# A nanobody against the AbiEii toxin, one residue at a time

The binder covers a surface formed by two helical stretches and an adjoining loop. One helix is rich in glutamates, and the other offers small hydrophobic side chains. The target is the nucleotidyl transferase AbiEii toxin of a type IV toxin–antitoxin system from Microbacteriaceae, and the binder is a nanobody (VHH). All structures and binding outcomes described here are computed, not measured.

Target sequence: MTDTLHLDDTRTLADLRVYLQRAARIDDKAVRLIAGGGTLAAYAPVLYRRGLLDQSPTILGLRTFRAAPIDVFDRTVTPQSMVERIAALDGGERTDIRLTEKDEQAPWSGVSAPRDGWEKIALIDSVLLEHIAREGAAEIAEALPTNAGDHIVHNVRSAVWSRPVGESPLPGGAAFAAVGLGFLGQPEEIPLYRTANWLRLSSQRGHLLVKL

Starting nanobody: AVQLQASGGGFVQPGGSLRLSCAASGFDLKKYAMGWFRQAPGKEREFVSAISSVIPKTYYADSVKGRFTISRDNSKNTVYLQMNSLRAEDTATYYCARSLSGRAKKLLRAGGYDVWGQGTQVTVSS

A model of the two together, with the target as the first chain:
Amino acid sequence: MTDTLHLDDTRTLADLRVYLQRAARIDDKAVRLIAGGGTLAAYAPVLYRRGLLDQSPTILGLRTFRAAPIDVFDRTVTPQSMVERIAALDGGERTDIRLTEKDEQAPWSGVSAPRDGWEKIALIDSVLLEHIAREGAAEIAEALPTNAGDHIVHNVRSAVWSRPVGESPLPGGAAFAAVGLGFLGQPEEIPLYRTANWLRLSSQRGHLLVKL
Amino acid sequence: AVQLQASGGGFVQPGGSLRLSCAASGFDLKKYAMGWFRQAPGKEREFVSAISSVIPKTYYADSVKGRFTISRDNSKNTVYLQMNSLRAEDTATYYCARSLSGRAKKLLRAGGYDVWGQGTQVTVSS
């Protein structure tokens, strides 16, 4: 049985396409799409544990889109498959997209942030987030040898992106994702929330969810 | 509390060797680049050596290349400085530090480091 996503209009469709393209540049394996209550929630992985001894924080981007209330599903798909299906609608007025029949395997896709208990613990300057993202990306690029294997690439990314932003507990990978997923705009202060071992960095354009 | 503890200093004759240790607590050493600096009386603190995080790239001041070797043991959360062929001008208090960045251009300057250890004295004399 194949689920279908019904979006409000072509602008929402284009926004979803851009978000998924950004997500694919960070991690092209899978995104999680959850529809219900008139909303599509699109989760994009940034960093997650790659084995039993891996202590990397889980960092997920979240952006929501208006969708038809009839749409109810929880699917894990490749971002590129969705981008291609959206591209096939280009130039028309259709805004319905058939999802793939088979879900991708994603070790992070079973991870859900708490709905309650969030307390604001900081305001983080978006200019600092952009600086951390830029400097961390440069550090990773400088550190990696030519033809590094996936295991080495992950270890370098984890070391850099696990370091805290300023005095806050927020890992730098959330700053990288906020920039890469397009959650930042003009200079502003971005609230950081905490509940139990979770952090949420929330802008007007999206959220970074961190399980420590 | 984030702390660095440097040890292993002492008195040694010219041509001798010492190994300095820098034990980290309160943070995971493998996630950070680390450096060694030294300061002789009346002089500014100067760069000696640095080692990057996951993939160990090493950096040395020209005055110590070929004689000093920096290394790390992530299982012991410790960085080492093996000092061979010591000279009188190596006499100084040696400090280890944790870097704010693993980028090469920032590792050569004291300003690139946010946590400093207590010094350990190295004296090279006849």

Residues are numbered sequentially along each chain, without an antibody numbering scheme. The nanobody's three binding loops are CDR1, CDR2 and CDR3. Each variant makes one change to the parent sequence, meaning the best design so far.

## 1. G102R

Binder Gly102, in CDR3, hydrogen-bonds through its backbone to target Glu139. With arginine here, the modelled interaction gets much weaker, and the change is dropped.

The variant cannot be placed reliably on the target. Although arginine suits an acidic helix in charge, there may be no room for it where glycine sits.

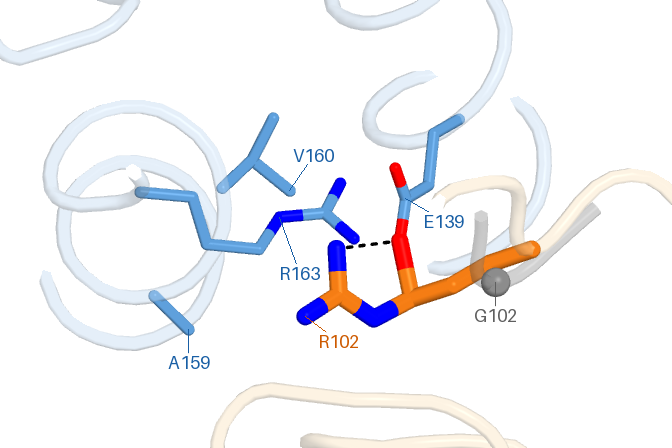
G102R beside target Glu139, Ala159, Val160 and Arg163, with the old side chain in gray, the new one in orange and target residues in blue. The close-ups each come from a single predicted structure, whose polar contacts are dashed; only those that persist from model to model count as bonds in the text.

## 2. R103N

Next along CDR3, Arg103 forms a salt bridge with target Glu135 and rests against Ala138 and Glu139. Asparagine greatly weakens the modelled interaction, so arginine stays.

No dependable binding arrangement emerges. Being short and neutral, asparagine probably replaces neither the charge pairing nor the packing of arginine's long stem.

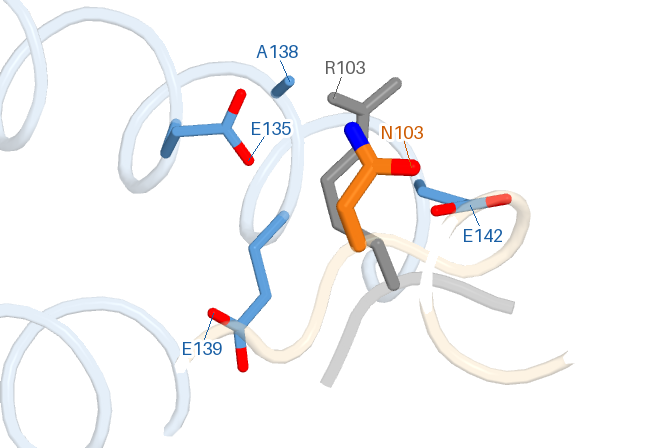
R103N with target Glu135, Ala138, Glu139 and Glu142.

## 3. S101L

Ser101 in CDR3 only grazes target Glu139. When it becomes leucine, the modelled interaction is far weaker, and the parent sequence is kept.

The nanobody's position becomes uncertain. Serine's slight contact does not explain so large a loss, but a bulky hydrophobic group might disturb the shape of the loop.

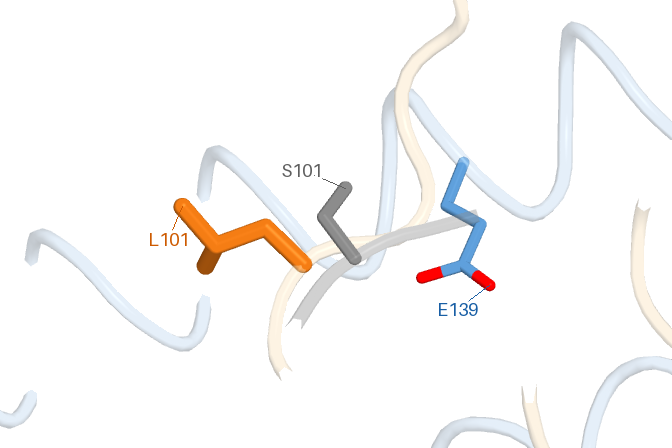
S101L near target Glu139.

## 4. A104E

Ala104 in CDR3 makes a backbone hydrogen bond to target Glu142. Glutamate leaves the modelled interaction essentially unchanged and is not carried forward.

The backbone bond survives, although binder Lys57 loses its hydrogen bond to the backbone of the same target residue. Position 104 seems to work through its main chain, which would explain why an acidic side chain is tolerated beside an acidic helix.

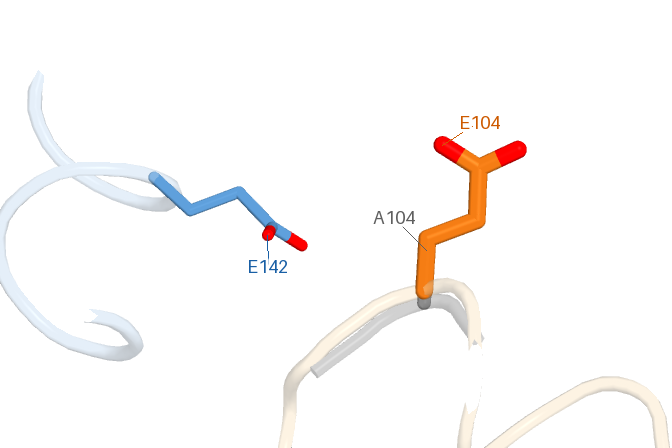
A104E next to target Glu142.

## 5. R103A

Alanine trims away most of binder Arg103, the side chain that pairs with target Glu135 and lies along Ala138 and Glu139. The modelled interaction weakens sharply, and the change is discarded.

As with asparagine, the complex has no trustworthy geometry. That both a polar and a nonpolar replacement fare badly suggests the cost lies in losing arginine's charge and reach.

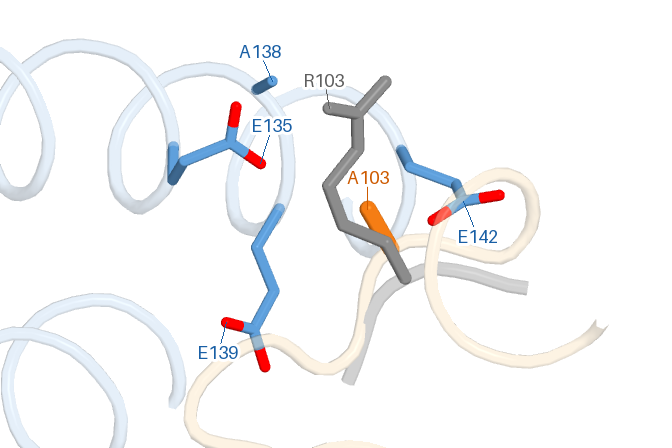
R103A with target Glu135, Ala138, Glu139 and Glu142.

## 6. L100S

Leu100 in CDR3 has no lasting contact with the target. Serine makes the modelled interaction much stronger, and this variant becomes the parent sequence.

The backbone of Ser100 now hydrogen-bonds to target Arg163, and the other loops adjust too. Binder Ser53 also bonds to that arginine, binder Tyr32 meets target Pro164, and binder Val54 meets target Ala159. In exchange, binder Lys31, Val54 and Ile55 let go of target Ser162, Asn155 and Pro145, respectively. Because Ser100 bonds through its backbone, the benefit is probably indirect: a smaller side chain may let the loops settle differently around target Arg163.

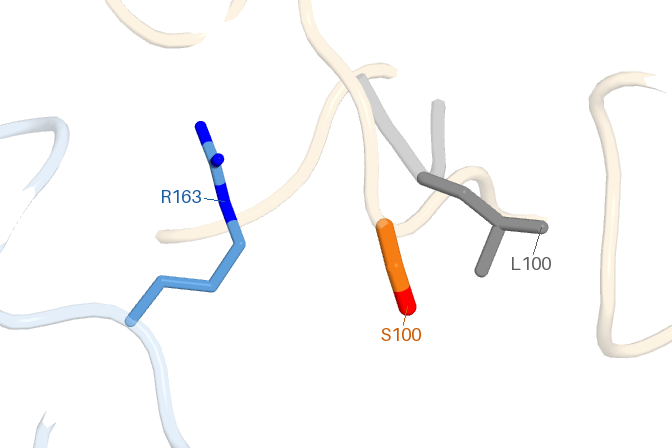
L100S beside target Arg163.

## 7. V54R

Val54 in CDR2 sits on a hydrophobic patch made of target Val156, Ala159 and Val160. Arginine gives a far weaker modelled interaction, so valine remains.

Arg54 merely brushes target Ser158, Ala159 and Ser162. Binder Lys31 gains contact with target Pro164, but binder Ala104 loses its bond to target Glu142. A long, charged side chain seems a poor match for this nonpolar patch.

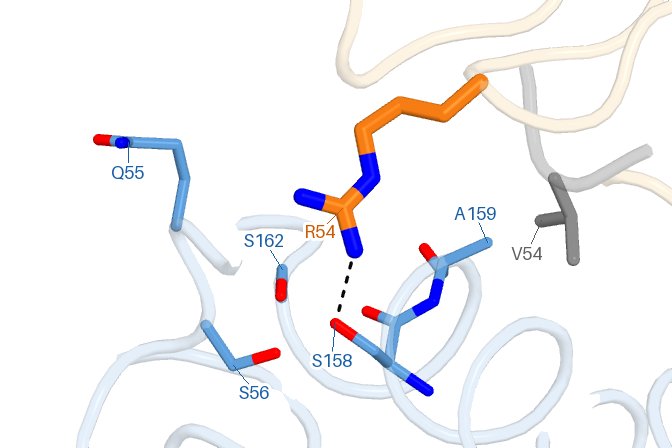
V54R, with the old binder laid onto the new pose, near target Gln55, Ser56, Ser158, Ala159 and Ser162.

## 8. V54L

Leucine adds one carbon to binder Val54, which contacts target Val156, Ala159 and Val160. The modelled interaction gets much weaker, and the parent sequence stands.

Leu54 keeps target Ala159 and Val160 but trades Val156 for Glu139 and Ala143. Elsewhere, binder Tyr32 leaves target Pro164, binder Ser53 loses its bond to target Arg163, and the parent's salt bridge between binder Arg98 and target Glu167 breaks. The longer side chain may nudge the nanobody away from the target loop, which suggests that shape matters here as well as hydrophobicity.

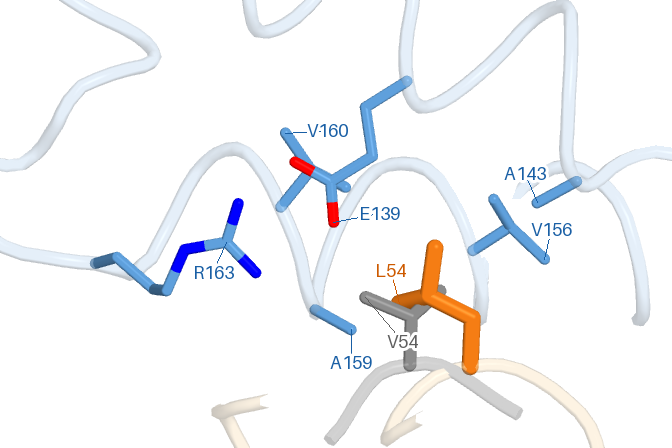
V54L among target Glu139, Ala143, Val156, Ala159, Val160 and Arg163.

## 9. Y32T

Tyr32 in CDR1 lies against target Arg163 and Pro164. Replacing it with threonine weakens the modelled interaction by a wide margin, and tyrosine is retained.

Thr32 makes no persistent contact, and the nanobody shifts. Binder Lys31 and Ser53 lose their bonds to target Arg163, while CDR2 gives up target Ala159 and picks up Leu144, Pro145 and Asn155. The broad aromatic ring probably braces the nanobody against the target loop, across a distance threonine cannot span.

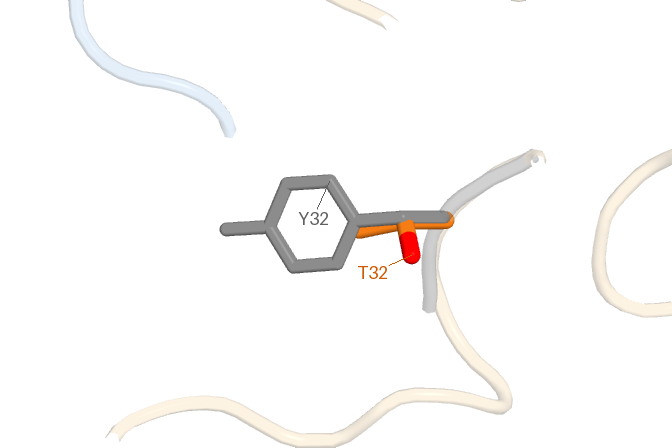
Y32T, with the old binder laid onto the new pose and no target residue close enough to be drawn.

## 10. R103P

In the current parent sequence, binder Arg103 forms salt bridges with target Glu135 and Glu142 and lies along Ala138, Glu139 and Glu142. With proline, the modelled interaction becomes far weaker, so the change is set aside.

Pro103 only skims those residues. Binder Ser101 gains a hydrogen bond to target Arg163, but binder Tyr32, Val54 and Arg98 lose target Pro164, Val160 and Glu167, respectively. As with asparagine and alanine, lost charge and reach are the likely cause, and proline may also constrain the backbone.

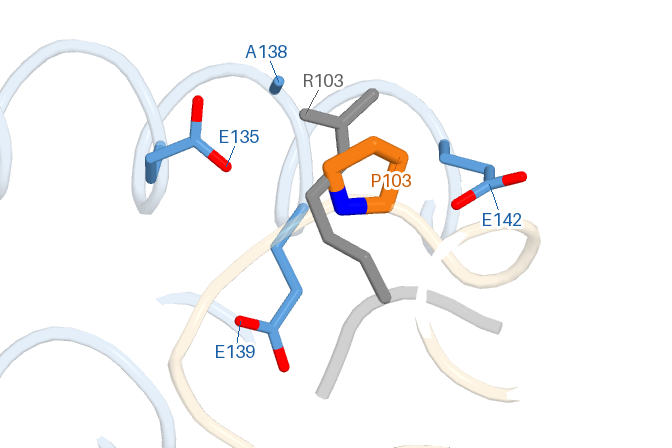
R103P with target Glu135, Ala138, Glu139 and Glu142.

## 11. G102N

Asparagine replaces binder Gly102, whose backbone bonds to target Glu139. A much weaker modelled interaction results, and glycine stays.

The prediction settles on no clear placement. Since asparagine and arginine both fare badly, this position probably depends on glycine's small size or on backbone angles that other residues adopt less readily.

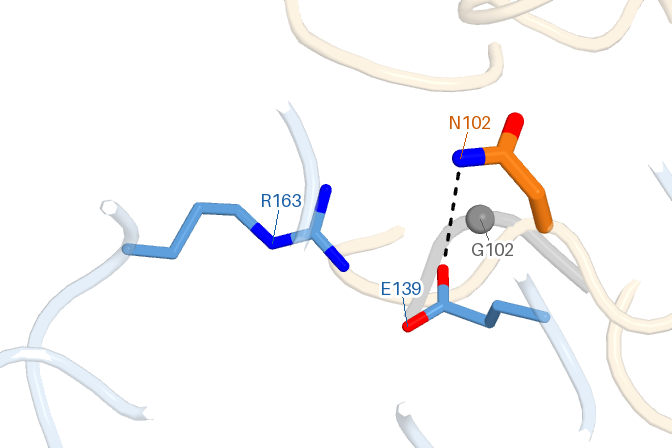
G102N near target Glu139 and Arg163.

## 12. K31H

Lys31 in CDR1 holds target Arg163 through a backbone hydrogen bond. Histidine strengthens the modelled interaction, and K31H joins L100S in the parent sequence.

His31 preserves that bond and also nestles against target Ser162, Arg163 and Pro164. Its flat ring plausibly fits this surface better than flexible lysine does. Having less positive charge beside the target's arginine may help too.

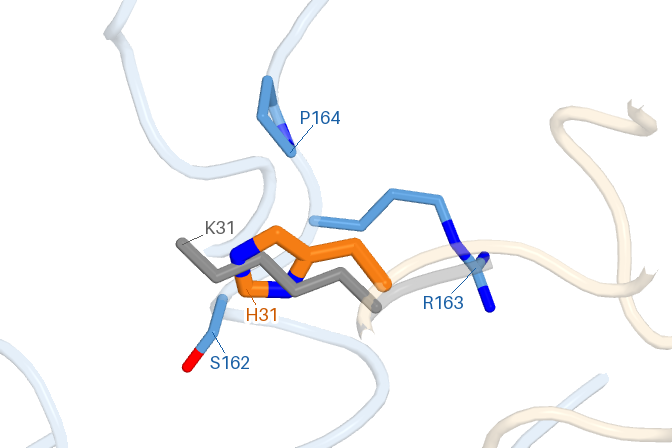
K31H beside target Ser162, Arg163 and Pro164.

## 13. H31Q

Glutamine replaces binder His31, which touches target Ser162, Arg163 and Pro164. The modelled interaction gets weaker, so histidine is kept.

Gln31 retains the backbone bond to target Arg163 and adds a hydrogen bond to the backbone of Ser162. However, the ring's packing is gone, and binder Tyr32 loses target Pro164. Together with the lysine result, this suggests that packing is worth more here than an extra hydrogen bond.

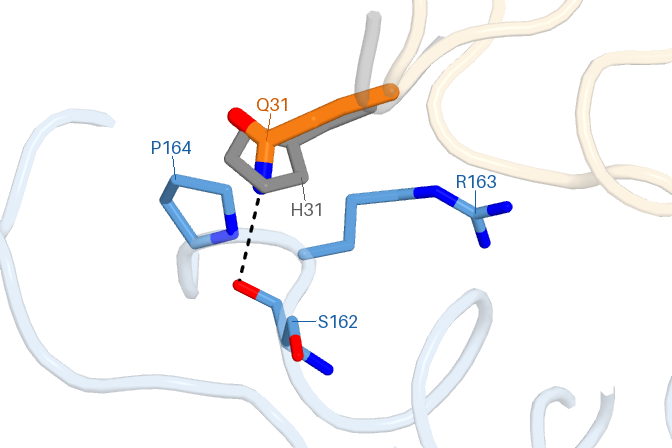
H31Q beside target Ser162, Arg163 and Pro164.

## 14. R98G

Arg98, at the start of CDR3, forms a salt bridge with target Glu167. Glycine leaves the modelled interaction much weaker and is not adopted.

Gly98 has no stable contact with the target, and binder Tyr32 comes away from target Arg163 and Pro164. A salt bridge gained between binder Arg103 and target Glu142 does not compensate. Arg98 may both anchor this edge of the interface and help position Tyr32.

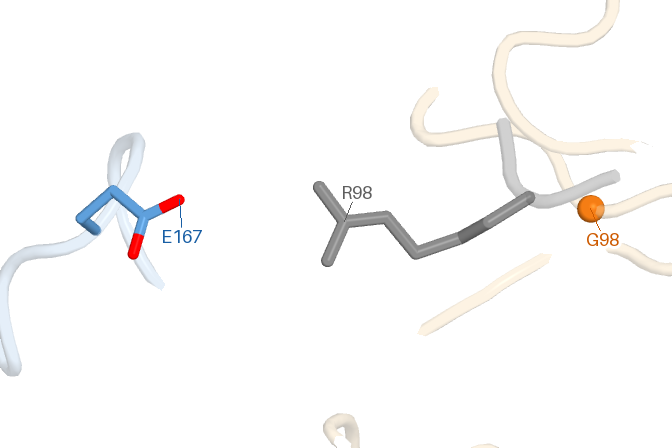
R98G near target Glu167.

## 15. V54L

Leucine again replaces binder Val54 on target Val156, Ala159 and Val160, this time with His31 in the parent sequence. The modelled interaction weakens, and valine keeps its place.

Leu54 touches target Glu139, Ala159 and Val160 but misses Val156. Binder Arg103 gains a salt bridge to target Glu142, while binder Tyr32 again loses target Pro164. The penalty is smaller than before, perhaps because His31 steadies CDR1, yet valine appears to be the better fit in both settings.

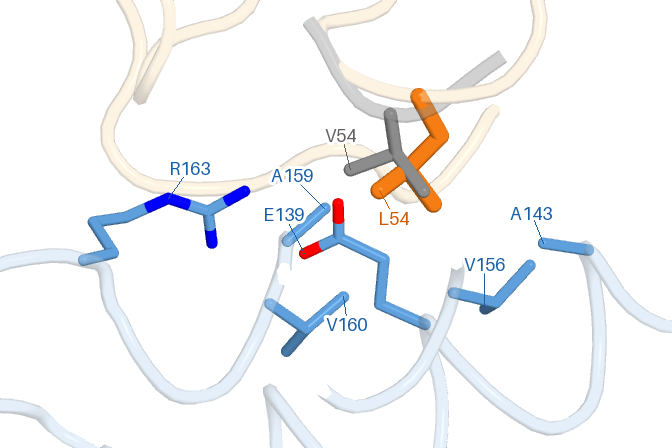
V54L among target Glu139, Ala143, Val156, Ala159, Val160 and Arg163.

## What this target wants from a binder

The best design carries L100S and K31H, and its modelled interaction is much stronger than that of the starting nanobody. Its interface is predicted with confidence, though whether it really binds is unknown.

Final sequence: AVQLQASGGGFVQPGGSLRLSCAASGFDLKHYAMGWFRQAPGKEREFVSAISSVIPKTYYADSVKGRFTISRDNSKNTVYLQMNSLRAEDTATYYCARSSSGRAKKLLRAGGYDVWGQGTQVTVSS

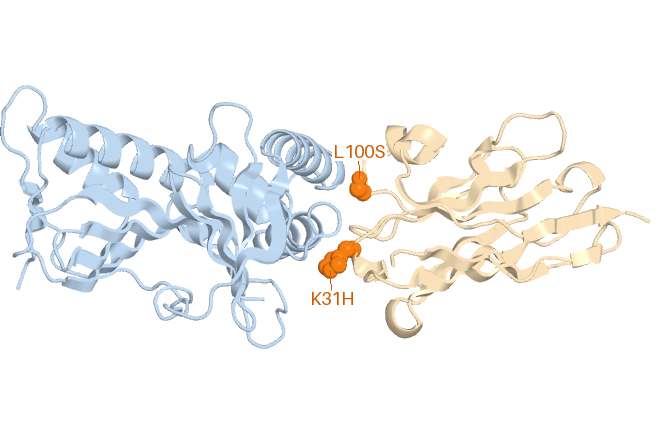
The whole final complex, with the target in pale blue, the binder in pale orange and the side chains that differ from the start as orange spheres.

Along the acidic helix, the predictions favor a long, positive side chain at binder position 103, where arginine joins Lys106 in pairing with target Glu135. Binder Gly102 and Ala104 supply backbone bonds to target Glu139 and Glu142. Glycine is preferred at 102, whereas 104 also tolerates glutamate. On the hydrophobic patch of target Val156, Ala159 and Val160, compact valine is favored at binder position 54.

Around target Arg163 and Pro164, the predictions favor rings at binder positions 31 and 32, histidine and tyrosine. They also favor a small serine at 100, whose backbone bonds to target Arg163, and arginine at 98 to pair with target Glu167.

The predictions argue against adding bulk at binder positions 100 to 102, lengthening Val54, removing either CDR1 ring, or giving up Arg98 or Arg103.